Nanobody designs against a Psychromonas dinitrogenase iron-molybdenum cofactor biosynthesis domain-containing protein

Target sequence: MSYVIALTGGKLAPRFSKAEIFEFYNTQKRKIAVYKNPALDVSGCAGKRLLVNLLIERQCKTVIVRKIGENTLAKLLQASIQVQQGNTRHNIDQLLDDAILETNLLTDASQGVPKKCNGHTEHKGCKGHAG

Starting nanobody, numbered sequentially along the chain: QVQLVESGGGVVQAGGSLRLSCAASGSFSSITIMAWYRQAPGNVRRLVAAITSRKGKTNYEDSVRGRFTISRDNAENTVSLQMNSLKPEDTAIYYCNVLGLLEDPDGGPVSWGQGTQVTVSS

Structure prediction before any mutation:
């Protein structure tokens, strides 16, 4: 069982898919892995798909985010991954404590930001393509 | 310490085929997605193909989709890249690695192998 934090500059990243790295922690809050965000190297839907697949392959319990897109949130919830919304002013220890206690779980895809992760909906976002 | 050894490169005519192989040795507790990358002279190393370890889902760079096939053999702990219909722009050093992995407490830092040169002549 692991907890995953989306980080930029050592802090909770403002946007999940734009984080620099993902740090994995066990239930004792010990760091057990660090990955570069594959969505930074591979653009569009393919990069986001690789990121979601990474989390599924690690069988993580909870991912800690600030903001996350509706489509990505839906995919994580469908894969039975819990999503905890954190505070960008909190340090890693506080973020992990809150996730272990499940204080702010996102339980429905509509709690994510609409297409174009910054809240602007005029751009066509990355959508789940058939297949 | 985990080591990744690439092989199978060579010189081939445009339209030809090559099969690259990647052998992993050591212990990887964080192996999740294996990937092939390539680096042409003067360019950055870029992802070419990836395959998930558990379900075998694949991802390909657009320029190789339909021509390259990534596959794995869990029994031999190897990952292969079948490259068909090769073009001069495929010329590069090809590397394999665990996608994105920077730190693994069981295996230490993951480094790049020597790579394997693929040269496609017109």
């Amino acid at each position: 069982m692991s907890y995953v934090i989306a980080l930029t500059g050592g802090k909770l990243a403002p946007r999940f898919s734009k984080a620099e790295i993902f740090e994995f922690y066990n239930t004792q809050k010990r760091k057990i892995a660090v990955y570069k965000n594959p969505a930074l190297d591979v653009s569009g839907c393919a990069g986001k798909r690789l990121l979601v697949n990474l989390l599924i392959e690690r069988q993580c319990k909870t991912v800690i985010v600030r903001k996350i897109g509706e489509n990505t949130l839906a995919k994580l919830l469908q894969a039975s991954i819990q999503v905890q919304q954190g505070n960008t002013r909190h340090n890693i220890d506080q973020l992990l404590d809150d996730a272990i206690l499940e204080t702010n779980l996102l339980t429905d895809a509509s709690q994510g930001v609409p297409k174009k992760c910054n809240g602007h909906t005029e751009h066509k976002g990355c959508k789940g393509h058939a297949g | 310490q985990v080591q990744l050894v690439e092989s199978g490169g060579g010189v081939v005519q445009a339209g030809g085929s090559l099969r690259l192989s990647c052998a992993a040795s050591g212990s990887f507790s964080s192996i999740t997605i294996m990937a092939w990358y390539r680096q042409a002279p003067g360019n950055v190393r870029r992802l070419v193909a990836a395959i998930t370890s558990r379900k075998g889902k694949t991802n390909y760079e657009d320029s190789v989709r339909g021509r390259f096939t990534i596959s794995r053999d869990n029994a031999e702990n190897t990952v292969s890249l079948q490259m068909n219909s090769l073009k001069p722009e495929d010329t590069a050093i090809y590397y394999c690695n665990v996608l994105g992995l920077l730190e693994d407490p069981d295996g230490g830092p993951v480094s790049w192998g020597q790579g394997t040169q693929v040269t496609v002549s017109s």

All structures were computed, and every statement about binding is a prediction from a modeled interface rather than a measurement.

The first design combined T52K, S53E and K57Y in CDR2. Thr52 had rested against the target's Asn53 and Glu57, Ser53 had made a backbone hydrogen bond to Glu57, and Lys57 had grazed Asn53. The predicted effect on binding was a large impairment. No reliable binding arrangement emerged. Longer side chains may have crowded the target's helix, or the new glutamate may have repelled Glu57, but the changes could not be separated.

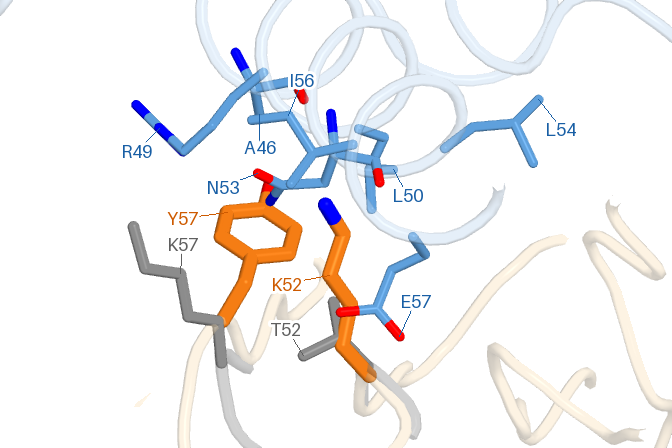
T52K and K57Y laid onto the earlier pose near target Asn53 and Glu57, with old side chains gray, new ones orange and target residues blue. Throughout, dashed lines are the polar contacts of just the one model drawn; only those that persist from model to model count as bonds in the text.

G100M replaced a CDR3 glycine whose backbone had hydrogen-bonded to that of the target's Lys36. Predicted binding after this change deteriorated sharply. The variant could not be placed with confidence, suggesting that the loop in its starting form had little room for a side chain here or needed glycine's flexibility.

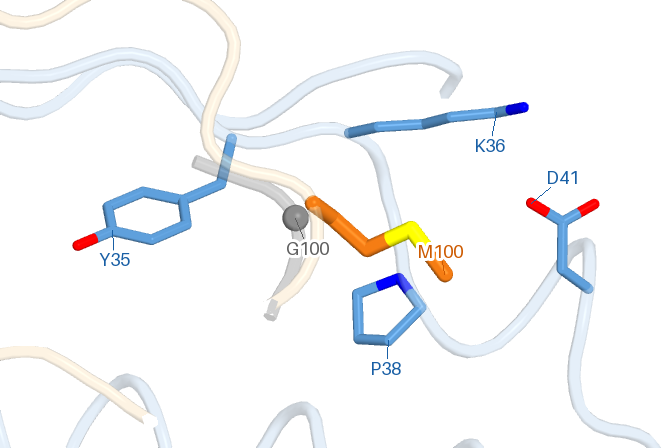
G100M near target Tyr35, Lys36 and Pro38.

The next design carried S29D, T52K and E103K. Ser29 had brushed the target's Arg58, and Thr52 had contacted Asn53 and Glu57. Glu103 had formed a salt bridge with the target's Lys31, along with a backbone bond and packing at Val34. In this variant, the modeled interaction was greatly weakened. Its position on the target was uncertain. Turning the salt bridge into a pair of positive charges was a plausible cause, as was T52K.

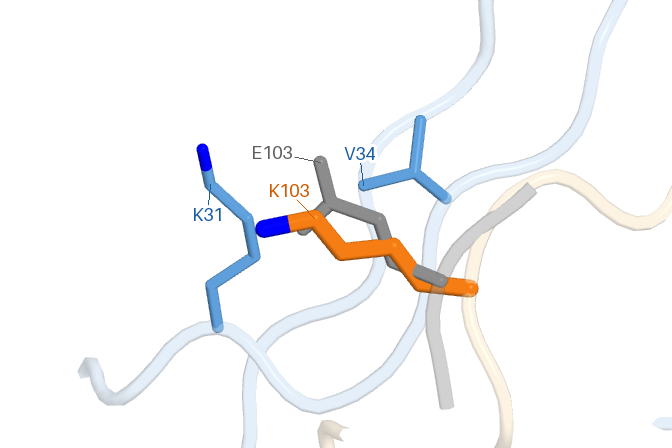
E103K near target Lys31 and Val34.

L99I and G100A altered neighbors in CDR3, where Leu99 had leaned on the target's Leu50 and Gly100 had bonded to the Lys36 backbone. The mutant was classed as strongly affinity-reducing in the prediction. Both contacts survived and Ala100 added packing against Lys36, but the binder's Thr32 lost the target's Leu54, and its Arg65 came near the like-charged Arg49. Either the branched isoleucine or the added methyl group may have nudged the binder out of register.

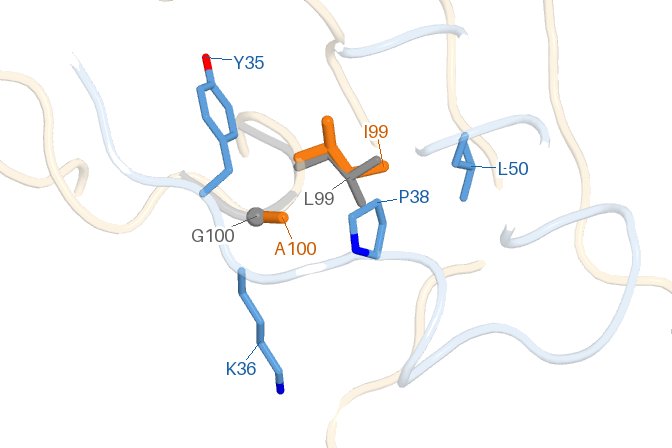
G100A and L99I near target Tyr35, Lys36 and Leu50.

T32D changed a CDR1 threonine that had nestled against the target's Leu54, Glu57 and Arg58. It appeared to leave predicted affinity lower than that of the running best, still the starting nanobody. Asp32 only skimmed Glu57 and Arg58, and the binder's Ser30 lost its backbone hydrogen bond to Tyr35. A carboxylate probably suited neither the hydrophobic Leu54 nor the acidic Glu57, despite the nearby arginine.

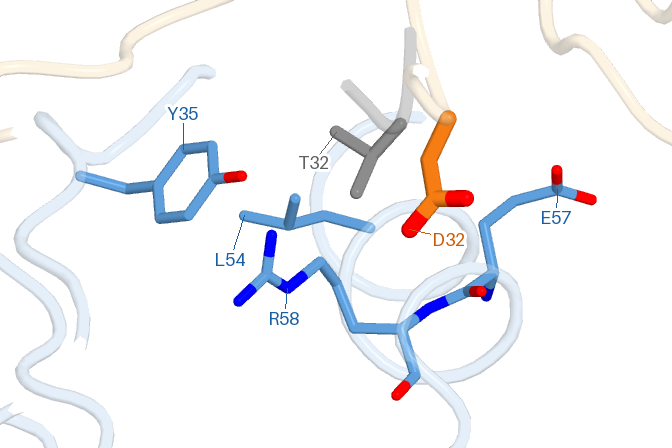
T32D near target Leu54, Glu57 and Arg58.

T52E, L99S and P105A came together. Thr52 had touched the target's Asn53 and Glu57, Leu99 its Leu50, and Pro105 its Ile32. Relative to the running best, computed binding deteriorated greatly. There was no dependable model of the complex. The design put an acid beside Glu57 and shrank hydrophobic side chains in CDR3, and either could have contributed.

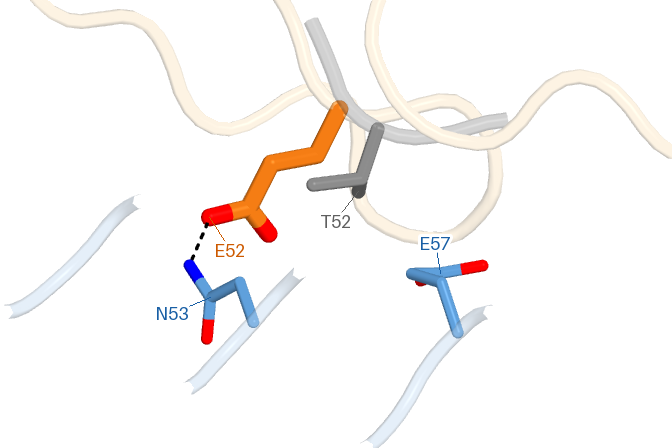
T52E near target Asn53 and Glu57.

Another design joined A50Q, L99I and L102K. The binder's Ala50 had lain at the edge of the target's Leu50, which Leu99 contacted more fully. Leu102 had paired with the backbone of the target's Val34 and lain across Val34, Tyr35 and Lys36. The prediction was a severe impairment of binding. No convincing pose was found. Polar replacements facing hydrophobic surface, including a lysine near Lys36, may have been responsible, although L99I also remained a suspect.

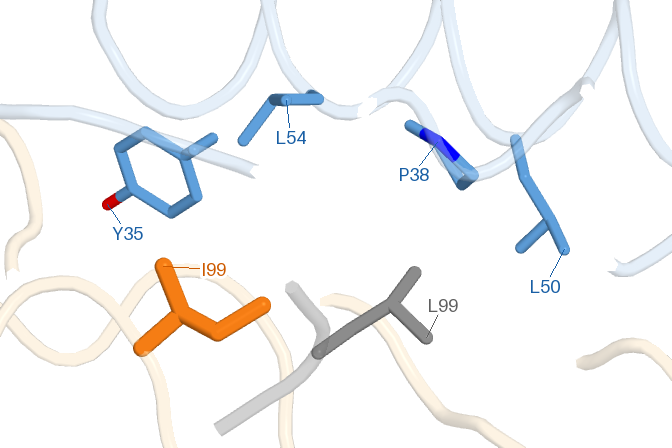
L99I laid onto the earlier pose near target Tyr35, Pro38, Leu50 and Leu54.

T32V, K55L and L101P involved all three CDRs. Thr32 had sat against the target's Leu54, Glu57 and Arg58, Lys55 had just reached Glu57, and Leu101 had rested on Tyr35. Predicted binding after these changes improved, and the design became the running best. Val32 added Tyr35 to the threonine's contacts, Leu55 met Ile56 and made a backbone hydrogen bond to Glu57, and Pro101 stayed on Tyr35. Elsewhere, Thr52 gained a hydrogen bond to Glu57, Lys57 settled against Asn53, and framework Leu47 reached Leu50. Ser30 lost its bond to Tyr35, and Ile33 and Thr52 slipped off Asn53. More hydrophobic burial and a stiffer CDR3 were likely reasons, though no single change could be credited.

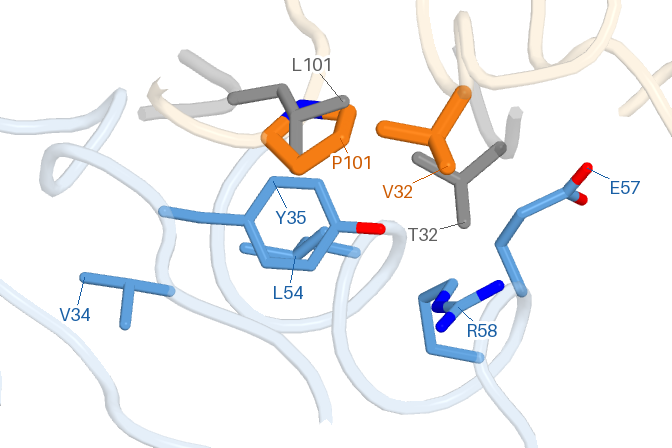
T32V and L101P near target Tyr35, Leu54, Glu57 and Arg58.

P109G replaced a CDR3 proline that had no lasting contact with the target. In this variant, the modeled interaction was strengthened, and it took over as the running best. Gly109 made no stable contact either, but framework Tyr37 reached the target's Val42 and Thr52 regained Asn53, while Val32 let go of Glu57. The effect was presumably indirect, with a more flexible loop base letting the binder seat itself better.

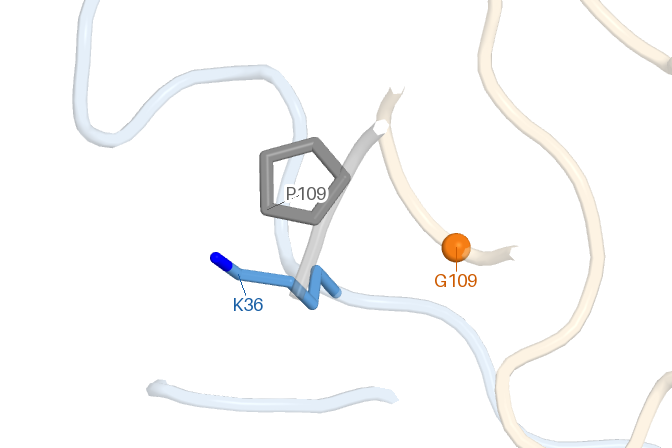
P109G near target Lys36.

T52D, S53W and L55N changed CDR2 residues that had all hydrogen-bonded to the target's Glu57, the latter two through the backbone. Thr52 had also contacted Asn53, and Leu55 had contacted Ile56. The mutant was predicted to be strongly affinity-reducing. The binder shifted, Asp52 sat near the like-charged Glu57, and Trp53 found no stable partner. Asn55 bonded to Glu57 but left Ile56. Arg54 lost its backbone bond to Glu57, and Val32 and Ile33 came off the target's Leu54. Repulsion and bulk together probably broke up the loop's fit around the glutamate.

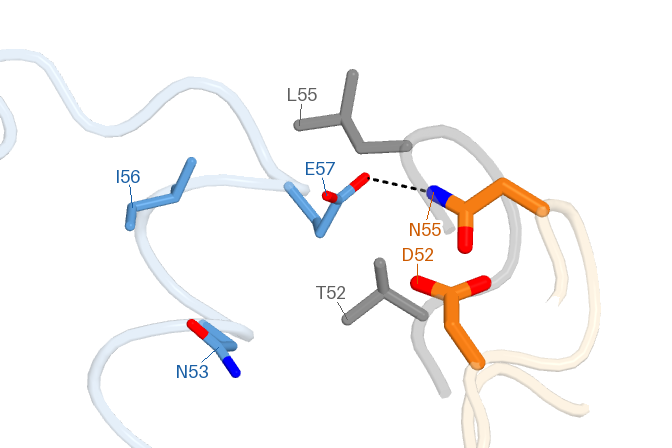
T52D and L55N near target Asn53, Ile56 and Glu57.

L102E changed the leucine that had paired with the target's Val34 backbone and covered Val34, Tyr35 and Lys36. It seemed to leave predicted affinity lower. Glu102 kept all those contacts, while Val32 traded the target's Leu54 for Glu57 and Thr52 lost Asn53. Partly burying a charge against this strand may have cost more than the nearby Lys36 could repay, which would also fit the earlier design containing L102K.

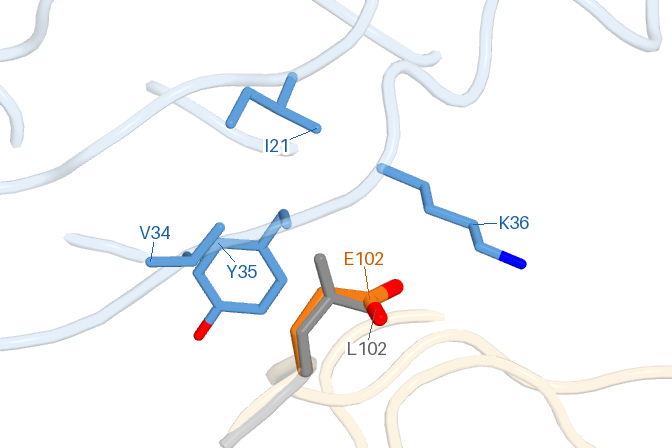
L102E near target Ile21, Val34, Tyr35 and Lys36.

S53T and K57L were made together in CDR2. Ser53 had held its backbone bond to the target's Glu57, and Lys57 had lain along Asn53 and Ile56. Relative to the running best, computed binding improved, so both changes were carried forward. Thr53 and Leu57 kept the same partners, and Leu55 added packing against Glu57. Leucine may have suited Ile56 better than lysine did, and threonine may have steadied the loop, but the nearly unchanged contacts did not show which mattered.

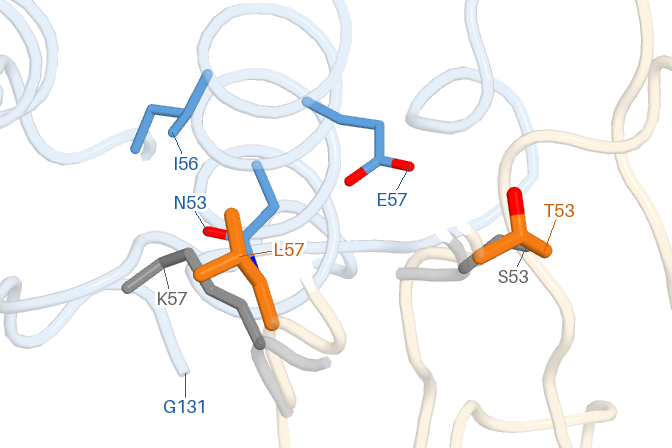
K57L and S53T near target Asn53, Ile56 and Glu57.

M34L altered a CDR1 methionine with no persistent target contact. The predicted effect on binding was a wash, and the change was not kept. Leu34 also stayed clear of the target, and one hydrophobic side chain probably stood in for the other.

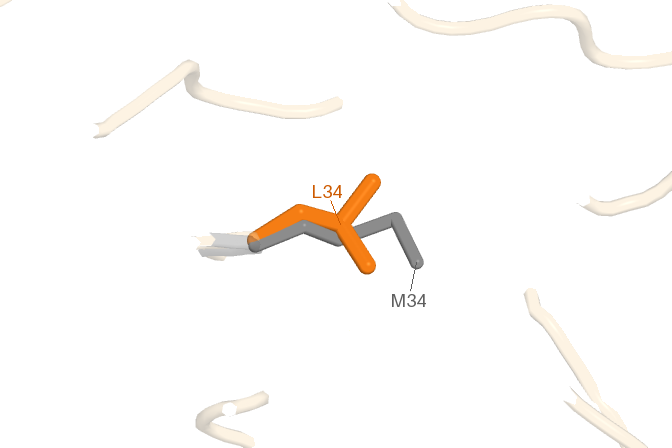
M34L, with no target residue close enough to be drawn.

F28V in CDR1 and G107D in CDR3 replaced residues that had not consistently touched the target. Predicted binding remained comparable, and the running best stood. Neither new residue engaged the target, which likely explained the tolerance.

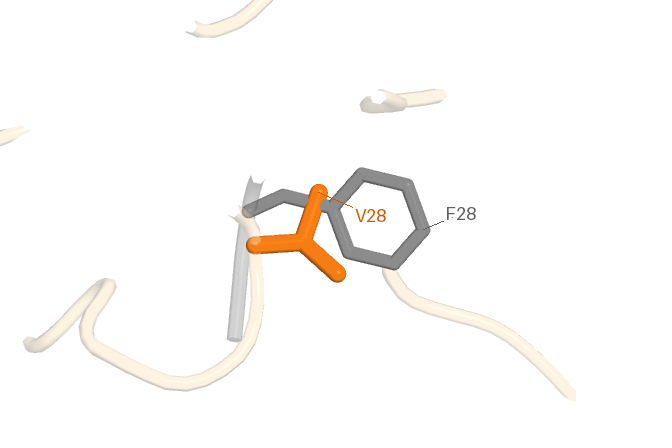
F28V, with no target residue close enough to be drawn.

R54H and T58I followed in CDR2. Arg54 had hydrogen-bonded to the target's Glu57 and lain against Glu57 and Gln59, while Thr58 had grazed Asn53. In this variant, the modeled interaction was preserved, and neither change was adopted. His54 retained only the backbone bond to Glu57, and Ile58 remained marginal. The backbone at position 54 apparently mattered more than the arginine side chain.

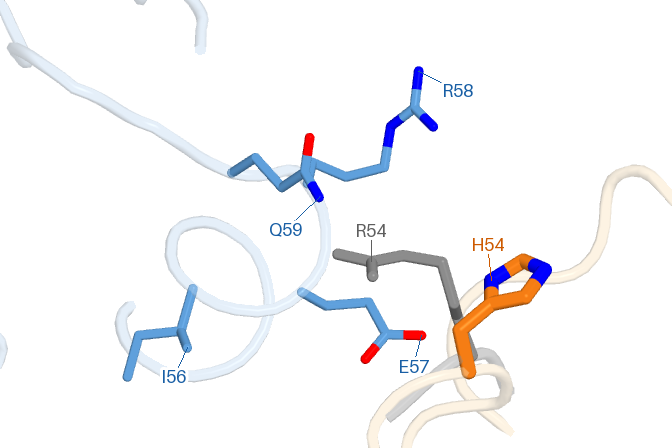
R54H near target Glu57, Arg58 and Gln59.

G100M was tried again, now on a running best in which Gly100 no longer bonded to the target's Lys36 and only brushed Tyr35. It appeared to leave predicted affinity where it was, and was not kept. Met100 likewise just brushed Tyr35. The intervening changes, perhaps L101P or P109G, had probably repositioned the loop enough to admit a side chain that the starting design could not.

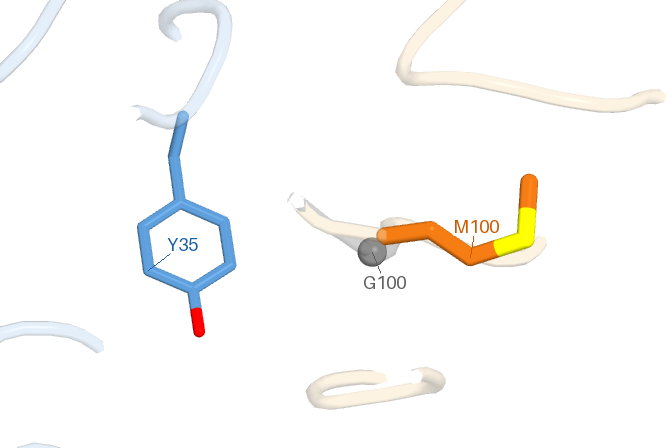
G100M near target Tyr35.

The best design overall carried T32V, S53T, K55L, K57L, L101P and P109G. It had a confidently modeled interface and was predicted to bind far better than the starting nanobody.

Final sequence: QVQLVESGGGVVQAGGSLRLSCAASGSFSSIVIMAWYRQAPGNVRRLVAAITTRLGLTNYEDSVRGRFTISRDNAENTVSLQMNSLKPEDTAIYYCNVLGPLEDPDGGGVSWGQGTQVTVSS

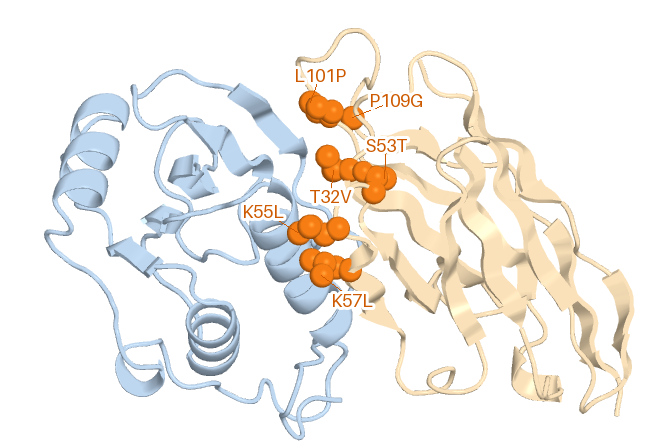
The whole final complex, with the target pale blue, the binder pale orange and side chains that differ from the start as orange spheres.

The predictions favored hydrophobic cover for the target's Tyr35, Leu50 and Leu54, supplied by the binder's Val32, Ile33, Leu99 and Pro101, with framework Tyr37 and Leu47 extending it over Val42. Around the target's Glu57, they favored CDR2 backbone hydrogen bonds, small neutral side chains such as threonine at 52 and 53, and leucines at 55 and 57 against Ile56. Along the target's strand, they favored a leucine at 102 paired with the Val34 backbone, and farther along CDR3, glycine over proline at 109. Positions 28, 34, 54, 58 and 107 tolerated the replacements tried, while tolerance at 100 depended on the rest of the design.

The predictions argued against aspartate at 32, glutamate at 102, and changes that pulled the binder's residue 32 away from the target's Leu54. Charge at 52, glutamate or tryptophan at 53, lysine at 102 or 103, and isoleucine or serine at 99 also looked best avoided, although these were only tested alongside other changes.